# Reshaping a nanobody against a MucR family regulator

The starting design is a 124-residue nanobody that sets its CDR2 and CDR3 loops against a MucR family transcriptional regulator from Telmatospirillum sp.

Target sequence: APAVSIRKSVRPDAITCLECGKELSMLKRHIATDHGLSPAEYRAKWSLPSDYPMTAPDYAARRSELALKIGLGRKPTPEVAEVKVRKPRAKKKV

Starting nanobody: QVQLVESGGGLVQAGGSLRLSCAASGRTSSISRTGWFRQAPGKEREFVAAIFDFVDLTYYADSVKGRFTISRDNAKNTVYLQMNSLKPEDTAVYYCAAGGSFTARFGEEDFAYWGQGTQVTVSS

Predicted starting complex, target first:
């Protein structure tokens, strides 16, 4: 049985590991190191959709903003990962 | 491919309620999230609300928080937007959008699939 309800396993700023209940913003390294699972194996084990996240959604949004800001994606937009509030993309930056 | 069809728009008096529906068909298993946007005449399309698939996670624009509720019926592949306490400034074409990354980024470019829109008009 999973350590927490699958429906409750993703919060804006954390994902709870279904194997052990640990709360993390990024799951991939943890499941590889502590449980010997790739993301695909983890998703298959728990019957999760193929796009079930390995990164908490607010954290992923903030990383995308930072990557654009420092030029990895060739520059659009400022970081403003807002906690579970509206933050529609106002505009794209190159 | 995913197709999205909105319904439930119409004319309503201020203070009234409407429920919009977004029915998805096609490869719906590739949809990680569904959201609503709206566009009033002469304005840019703006985010309204989003719901994530498979987990209990929803987001709302500040302008609709407390008045609008997004929900999902997975058996029907349909996402709903319950709009209560409607105001004239809620008048817009409402668009259903779906897909993209499992992130809290809600710009137009962050969603892969779009419906054709349904008009909501709130009279004073």
């Amino acid at each position: 049985a999973p350590a927490v309800s699958i429906r409750k396993s993703v919060r804006p700023d954390a994902i709870t590991c279904l194997e052990c209940g640990k709360e993390l913003s990024m799951l991939k390294r943890h499941i590889a190191t502590d449980h010997g699972l790739s993301p695909a194996e983890y998703r298959a084990k728990w019957s999760l959709p193929s796009d079930y996240p390995m990164t908490a959604p607010d954290y992923a949004a903030r990383r995308s903003e930072l990557a654009l800001k420092i030029g990895l994606g060739r520059k659009p937009t400022p970081e403003v990962a807002e906690v579970k509030v509206r933050k529609p993309r106002a505009k794209k930056k190159v | 491919q995913v197709q999205l069809v909105e319904s439930g728009g119409g004319l309503v008096q201020a203070g009234g309620s409407l429920r919009l529906s977004c029915a998805a068909s096609g490869r719906t298993s590739s949809i990680s999230r569904t959201g609503w946007f709206r566009q009033a005449p002469g304005k840019e399309r703006e985010f309204v609300a989003a719901i994530f698939d498979f987990v209990d996670l929803t987001y709302y624009a500040d302008s609709v928080k407390g008045r609008f509720t997004i929900s999902r019926d997975n058996a029907k592949n349909t996402v709903y937007l319950q709009m209560n306490s409607l105001k004239p400034e809620d008048t817009a074409v409402y668009y259903c959008a779906a897909g993209g990354s499992f992130t809290a980024r809600f710009g137009e470019e962050d969603f892969a699939y779009w419906g054709q829109g349904t008009q909501v008009t709130v009279s004073s």

Numbering is sequential along each chain and follows no antibody scheme. All structures and outcomes here are computed, with binding judged from predicted interfaces and never measured.

In CDR2, Phe54 rests on target Pro49, Val55 on target Val10, and Leu57 on target Pro12 and Pro57. Binder Asp56 makes a backbone hydrogen bond with target Arg7 and salt bridges with Arg7 and Lys8, while binder Tyr59 hydrogen-bonds to target Asp58.

In CDR3, Phe102 lies against target Val10, Pro53 and Pro57. Binder Thr103, Ala104 and Arg105 follow a helical stretch of the target from Pro57 to Ala61. Each variant is built on and compared with the best design so far, called the template.

## 1. What happens with Ser32 to Thr and Leu57 to Arg?

The variant is predicted to bind worse. In the template, Ser32 only grazes target Asp51, while Leu57 sits against target Pro12 and Pro57. A charged arginine may suit those nonpolar rings less well, but the variant has no reliable pose in which to check.

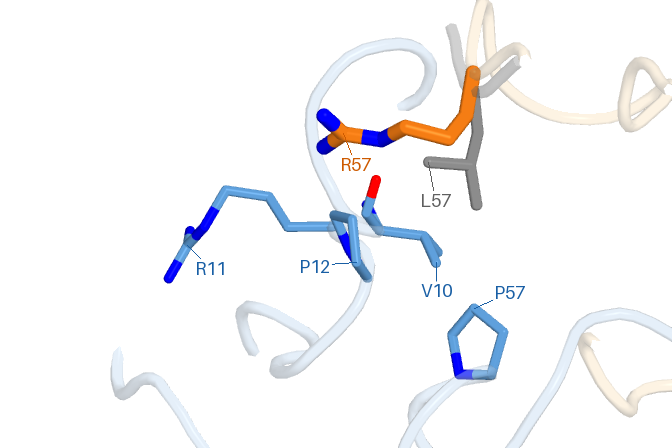
Binder Leu57 (gray) to Arg (orange), overlaid on the template's pose near target Val10, Arg11, Pro12 and Pro57 (blue). Throughout, dashed lines are the polar contacts of just the one model drawn; a bond that most other predictions lack is treated as absent in the text.

## 2. How do Tyr59 to Glu and Asp110 to Glu fare?

Computed binding goes down sharply. Binder Tyr59 hydrogen-bonds to target Asp58, whereas binder Asp110 has no steady contact. Glutamate at 59 would put one negative charge beside another, a plausible cause, though the new contacts cannot be modelled with confidence.

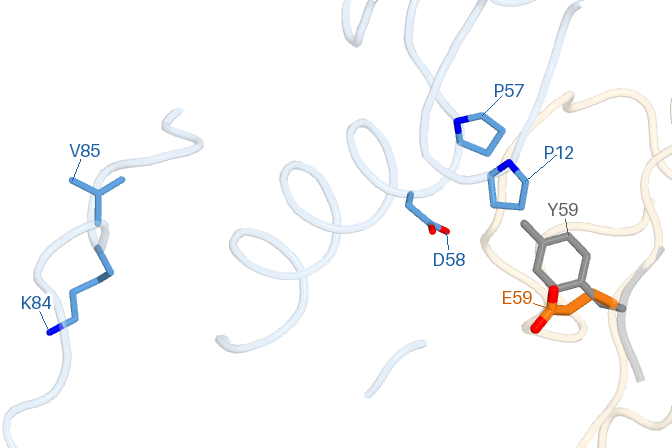
Binder Tyr59 to Glu, with target Pro12, Pro57 and Asp58.

## 3. What about Phe54 to Leu with Leu57 to Ala?

This is a poorer predicted binder. Both changes shrink side chains that lie on target prolines: Pro49 for the phenylalanine, Pro12 and Pro57 for the leucine. The variant's placement is uncertain, but lost nonpolar contact at either site could explain the result.

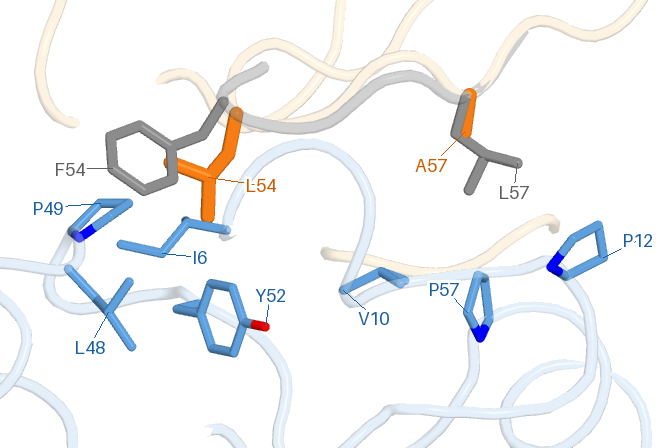
Binder Phe54 to Leu and Leu57 to Ala on the template's pose, near target Pro12, Pro49 and Pro57.

## 4. What comes of Thr103 to Asp, Gly107 to Gln and Glu109 to Arg?

Computed binding goes up, and all three changes enter the template. Binder Thr103 rested on target Ala60, while the aspartate only brushes Pro57, Ala60 and Ala61. Binder positions 107 and 109 have no steady contact before or after. The pose shifts, but the contacts do not explain the gain.

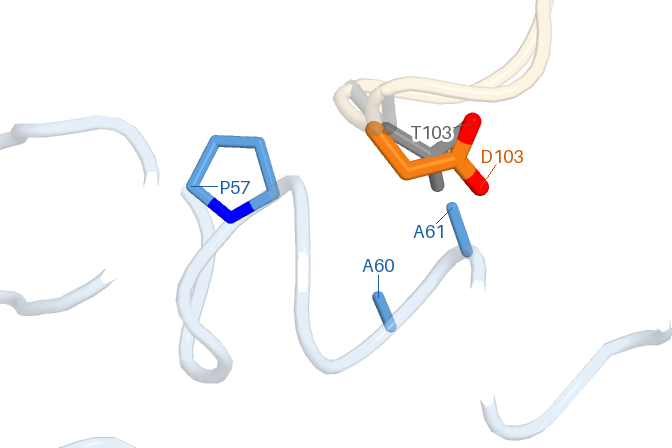
Binder Thr103 to Asp in the new pose, beside target Pro57, Ala60 and Ala61.

## 5. Where do Ser32 to Gln and Phe54 to Glu lead?

They give a much poorer predicted binder, with no dependable pose. The template's Phe54 now lies against target Pro49 and Tyr52, and a carboxylate is probably a poor partner for those rings. Binder Ser32 only skims target Asp51, though a longer glutamine could also contribute.

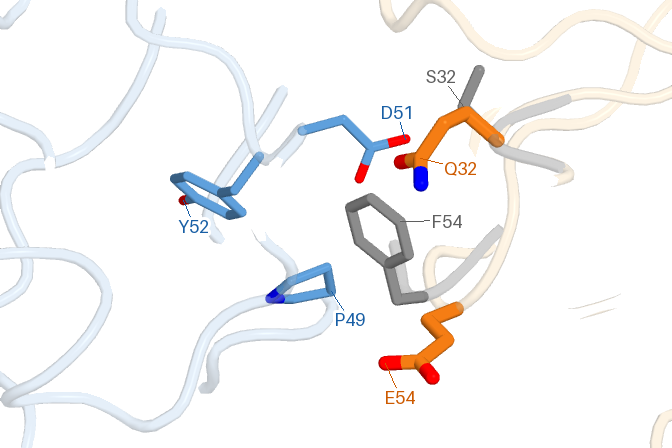
Binder Phe54 to Glu and Ser32 to Gln on the template's pose, with target Pro49, Asp51 and Tyr52.

## 6. What do Tyr59 to Phe and Phe106 to Met do?

The variant is predicted to bind far worse. Binder Tyr59 leans on target Pro12 and Asp58 and hydrogen-bonds to the latter. Phenylalanine keeps the ring but lacks the hydroxyl, which suggests that this bond matters. Still, the new pose is unresolved, and binder Phe106 may count despite having no steady contact.

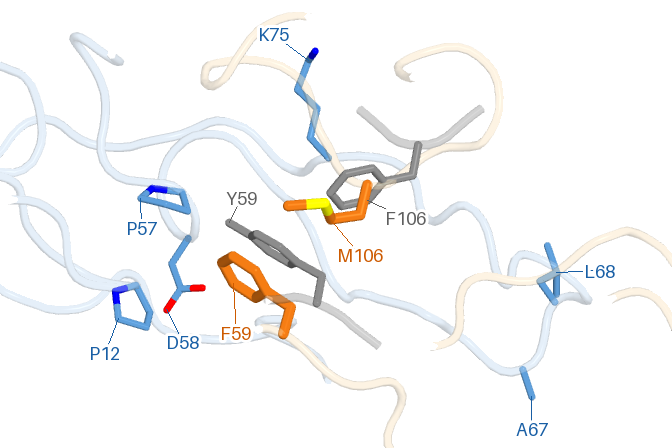
Binder Tyr59 to Phe and Phe106 to Met, with target Pro12, Asp58, Ala67 and Leu68.

## 7. How does Phe54 to Leu pair with Asp110 to Gly?

Computed binding drops steeply, and no clear pose emerges. Leucine is hydrophobic, but may cover target Pro49 and Tyr52 less well than a flat ring. Binder Asp110 makes no lasting target contact, although glycine there could loosen CDR3.

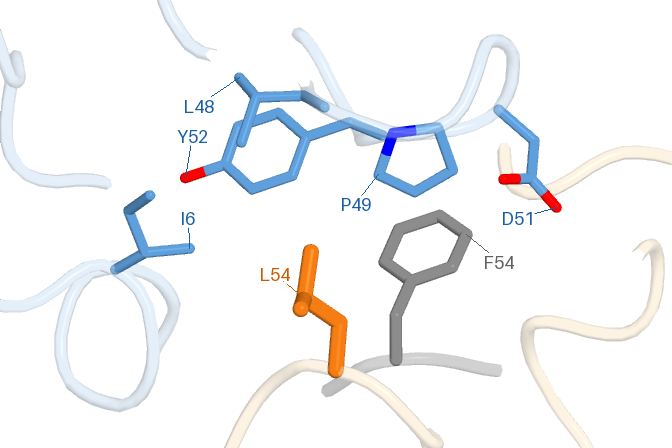
Binder Phe54 to Leu, with target Ile6, Pro49 and Tyr52.

## 8. What follows from Tyr59 to Leu and Gln107 to Asp?

The result is a far poorer predicted binder that cannot be placed reliably. Leucine cannot supply tyrosine's hydrogen bond to target Asp58, and binder Gln107 has no steady contact to lose. Three different replacements of Tyr59 now accompany large losses, pointing to the tyrosine even though none came alone.

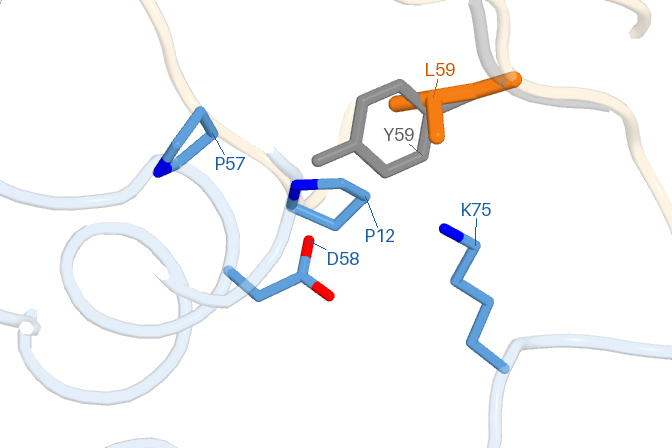
Binder Tyr59 to Leu on the template's pose, near target Pro12, Pro57 and Asp58.

## 9. What is the effect of Val55 to Leu and Phe106 to Leu?

Predicted binding is much worse. Binder Val55 nestles against target Val10, and a longer leucine might crowd the spot and disturb its neighbour, binder Asp56. Without a trustworthy pose, this cannot be separated from an indirect effect of losing Phe106.

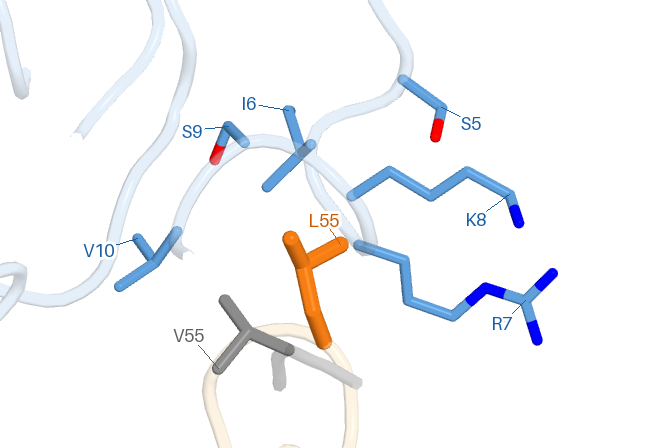
Binder Val55 to Leu on the template's pose, beside target Ile6, Arg7 and Val10.

## 10. How about Asp103 to Asn with Asp110 to Tyr?

Computed binding goes down. Binder Asn103 still brushes target Pro57 and Ala60, but loses aspartate's faint touch on Ala61. Binder position 110 has no steady contact either way. The pose shifts, and these small differences offer no clear explanation.

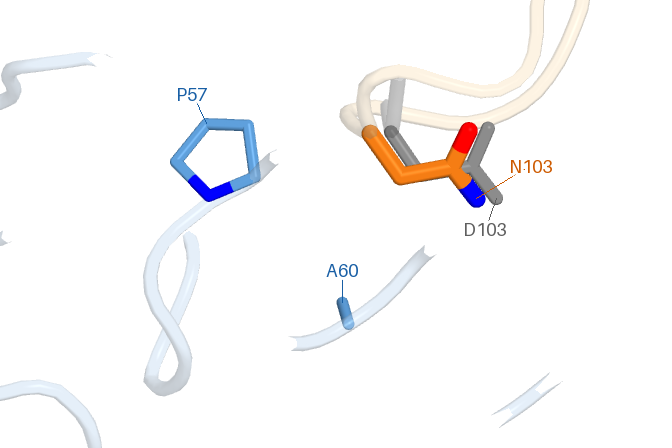
Binder Asp103 to Asn in the new pose, with target Pro57 and Ala60.

## 11. What happens with Val55 to Ala and Phe106 to Asn?

The variant is predicted to bind far worse, and its pose is uncertain. Alanine may be too short to meet target Val10. Larger and smaller replacements for binder Val55 have both fared badly, suggesting a tight fit, but both variants also remove Phe106, which could support CDR3's shape.

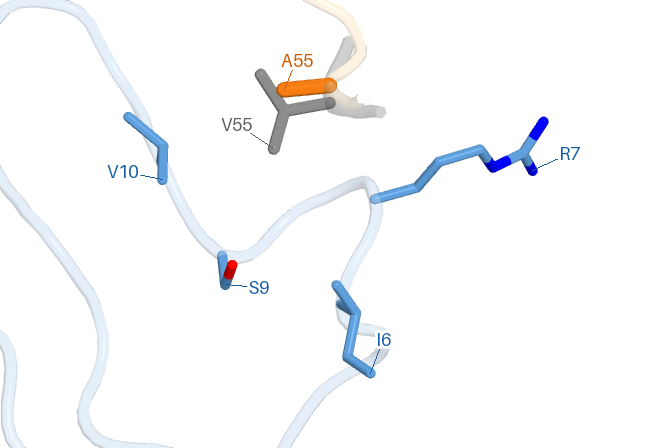
Binder Val55 to Ala on the template's pose, near target Ile6, Arg7 and Val10.

## 12. What do Leu57 to Glu and Phe102 to Leu bring?

Computed binding falls a long way, leaving no credible pose. The template's Leu57 touches target Arg11, Pro12 and Pro57. Glutamate could in principle pair with the arginine, but probably suits the prolines poorly. Meanwhile, leucine at binder position 102 removes the aromatic ring that lay on target Pro53.

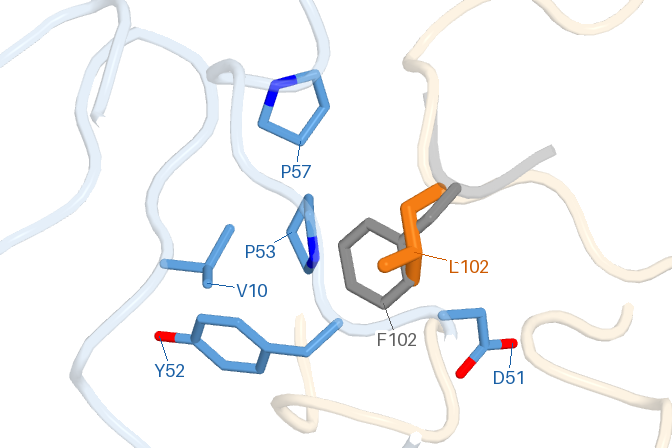
Binder Phe102 to Leu on the template's pose, with target Val10, Asp51, Pro53 and Pro57.

## 13. How do Leu57 to Asn and Ala104 to Leu fare?

This is a much poorer predicted binder. Asparagine brings a polar group to leucine's largely nonpolar site. Binder Ala104 shares a backbone hydrogen bond with target Pro57, and extra bulk might push the chains apart. Both explanations are inferences, since the variant has no settled pose.

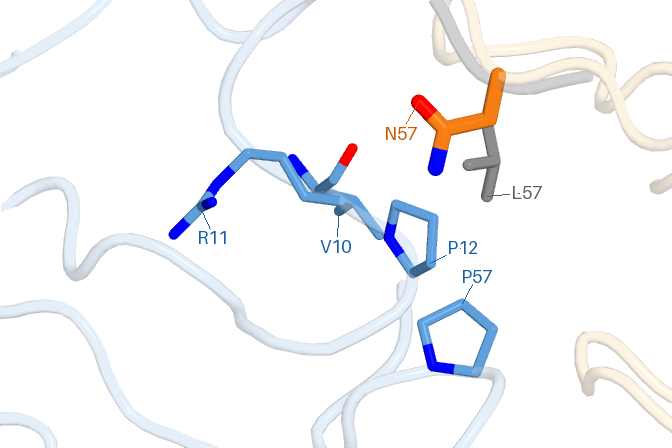
Binder Leu57 to Asn on the template's pose, beside target Arg11, Pro12 and Pro57.

## 14. What about Ser32 to Thr with Ala104 to Gly?

The variant is predicted to bind worse, and its contacts are unclear. Glycine can still make a backbone hydrogen bond, but it offers target Pro57 no methyl group and adds flexibility. Threonine at binder position 32, near target Asp51, may share responsibility.

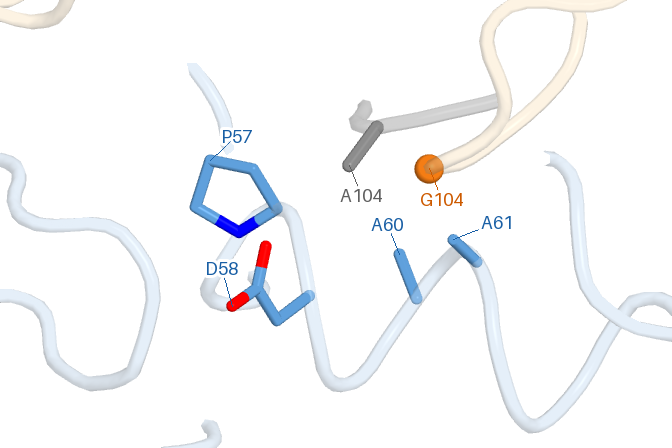
Binder Ala104 to Gly on the template's pose, with target Pro57, Asp58, Ala60 and Ala61.

## 15. Where do Gly100 to Arg and Phe102 to Trp lead?

The variant is predicted to bind better and becomes the template. Binder Gly100 had no steady contact, but arginine reaches the target, forming a hydrogen bond with Ser50 and a salt bridge with Asp51. Binder Trp102 keeps phenylalanine's contact with target Pro53, also rests on Asp51, and hydrogen-bonds to that residue's backbone and side chain.

Arginine's positive charge and tryptophan's ring NH both suit an acidic loop, so either could drive the gain. As the pose shifts, binder Asp103 settles onto target Ala60 and binder Arg105 leaves target Ser64.

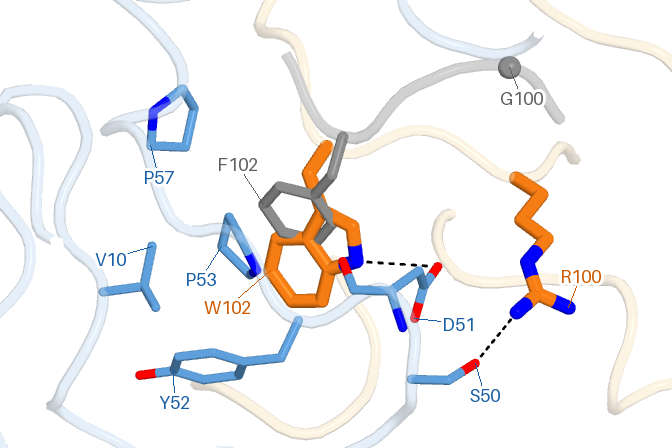
Binder Gly100 to Arg and Phe102 to Trp, with target Ser50, Asp51 and Pro53.

## 16. What comes of Gly99 to Asn and Asp103 to Thr?

Computed binding goes up, and both changes are carried forward. The restored Thr103 rests on target Ala60, as the aspartate did, and binder position 99 still has no steady contact. The pose moves, and binder Arg105 loses target Ala61. These contacts do not account for the gain, though replacing a glycine may steady the loop.

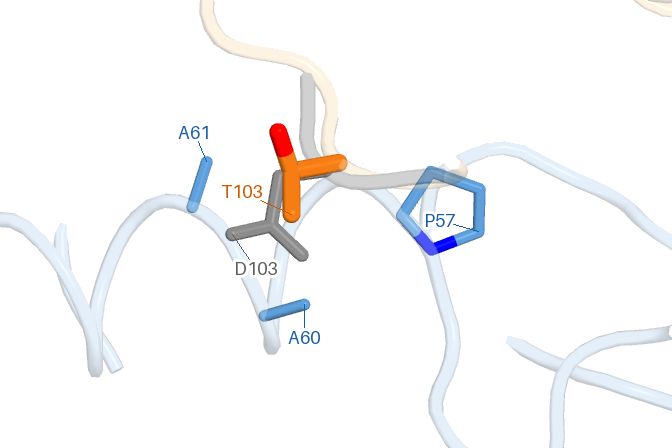
Binder Asp103 to Thr in the new pose, beside target Pro57, Ala60 and Ala61.

## 17. What do Arg100 to Gly, Gln107 to Arg and Arg109 to Gly do?

They make a far poorer predicted binder, so the template stays. Binder Gly100 merely grazes target Asp51, giving up the salt bridge there and the hydrogen bond to Ser50. In the shifted pose, binder Arg107 only brushes target Glu65 and Leu68, and binder position 109 still lacks steady contact. Losing Arg100 is the likeliest cause, though it is not isolated.

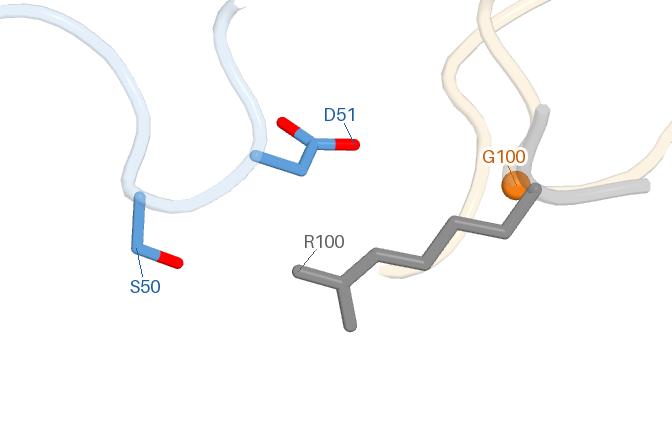
Binder Arg100 to Gly, with target Ser50 and Asp51.

## The resulting design

The best design overall is variant 16: QVQLVESGGGLVQAGGSLRLSCAASGRTSSISRTGWFRQAPGKEREFVAAIFDFVDLTYYADSVKGRFTISRDNAKNTVYLQMNSLKPEDTAVYYCAANRSWTARFQERDFAYWGQGTQVTVSS

It carries Gly99 to Asn, Gly100 to Arg, Phe102 to Trp, Gly107 to Gln and Glu109 to Arg. It is predicted to bind far better than the start, with moderate confidence in the modelled interface.

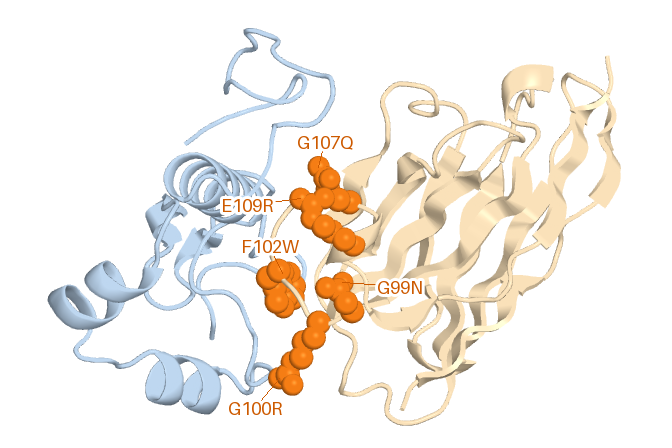
The final complex, with the target pale blue, the binder pale orange and side chains that differ from the start as orange spheres.

## What this target wants from a binder

In CDR2, the predictions favor the starting chemistry: an aromatic ring at 54 for target Pro49, a compact valine at 55 for target Arg7 and Val10, and leucine at 57 for target Arg11 and Pro12. Tyrosine at 59 offers both a ring for target Pro12 and a hydroxyl for target Asp58. Binder Asp56 pairs with target Arg7, but was never varied.

In CDR3, they favor arginine at 100 and tryptophan at 102, bringing positive charge, hydrogen-bond donors and a broad ring to target Ser50, Asp51 and Pro53. Small residues at binder positions 103 and 104 fit along the target helix, with alanine preferred at 104.

Because changes always came in groups, these preferences are inferred. The predictions argue against charged or smaller side chains at binder positions 54 and 57, resizing Val55 or Ala104, and removing Tyr59's hydroxyl or Arg100's side chain. They also suggest care with binder Ser32, Phe106 and Asp110: these make little or no target contact, yet every variant that changes one is predicted to bind worse.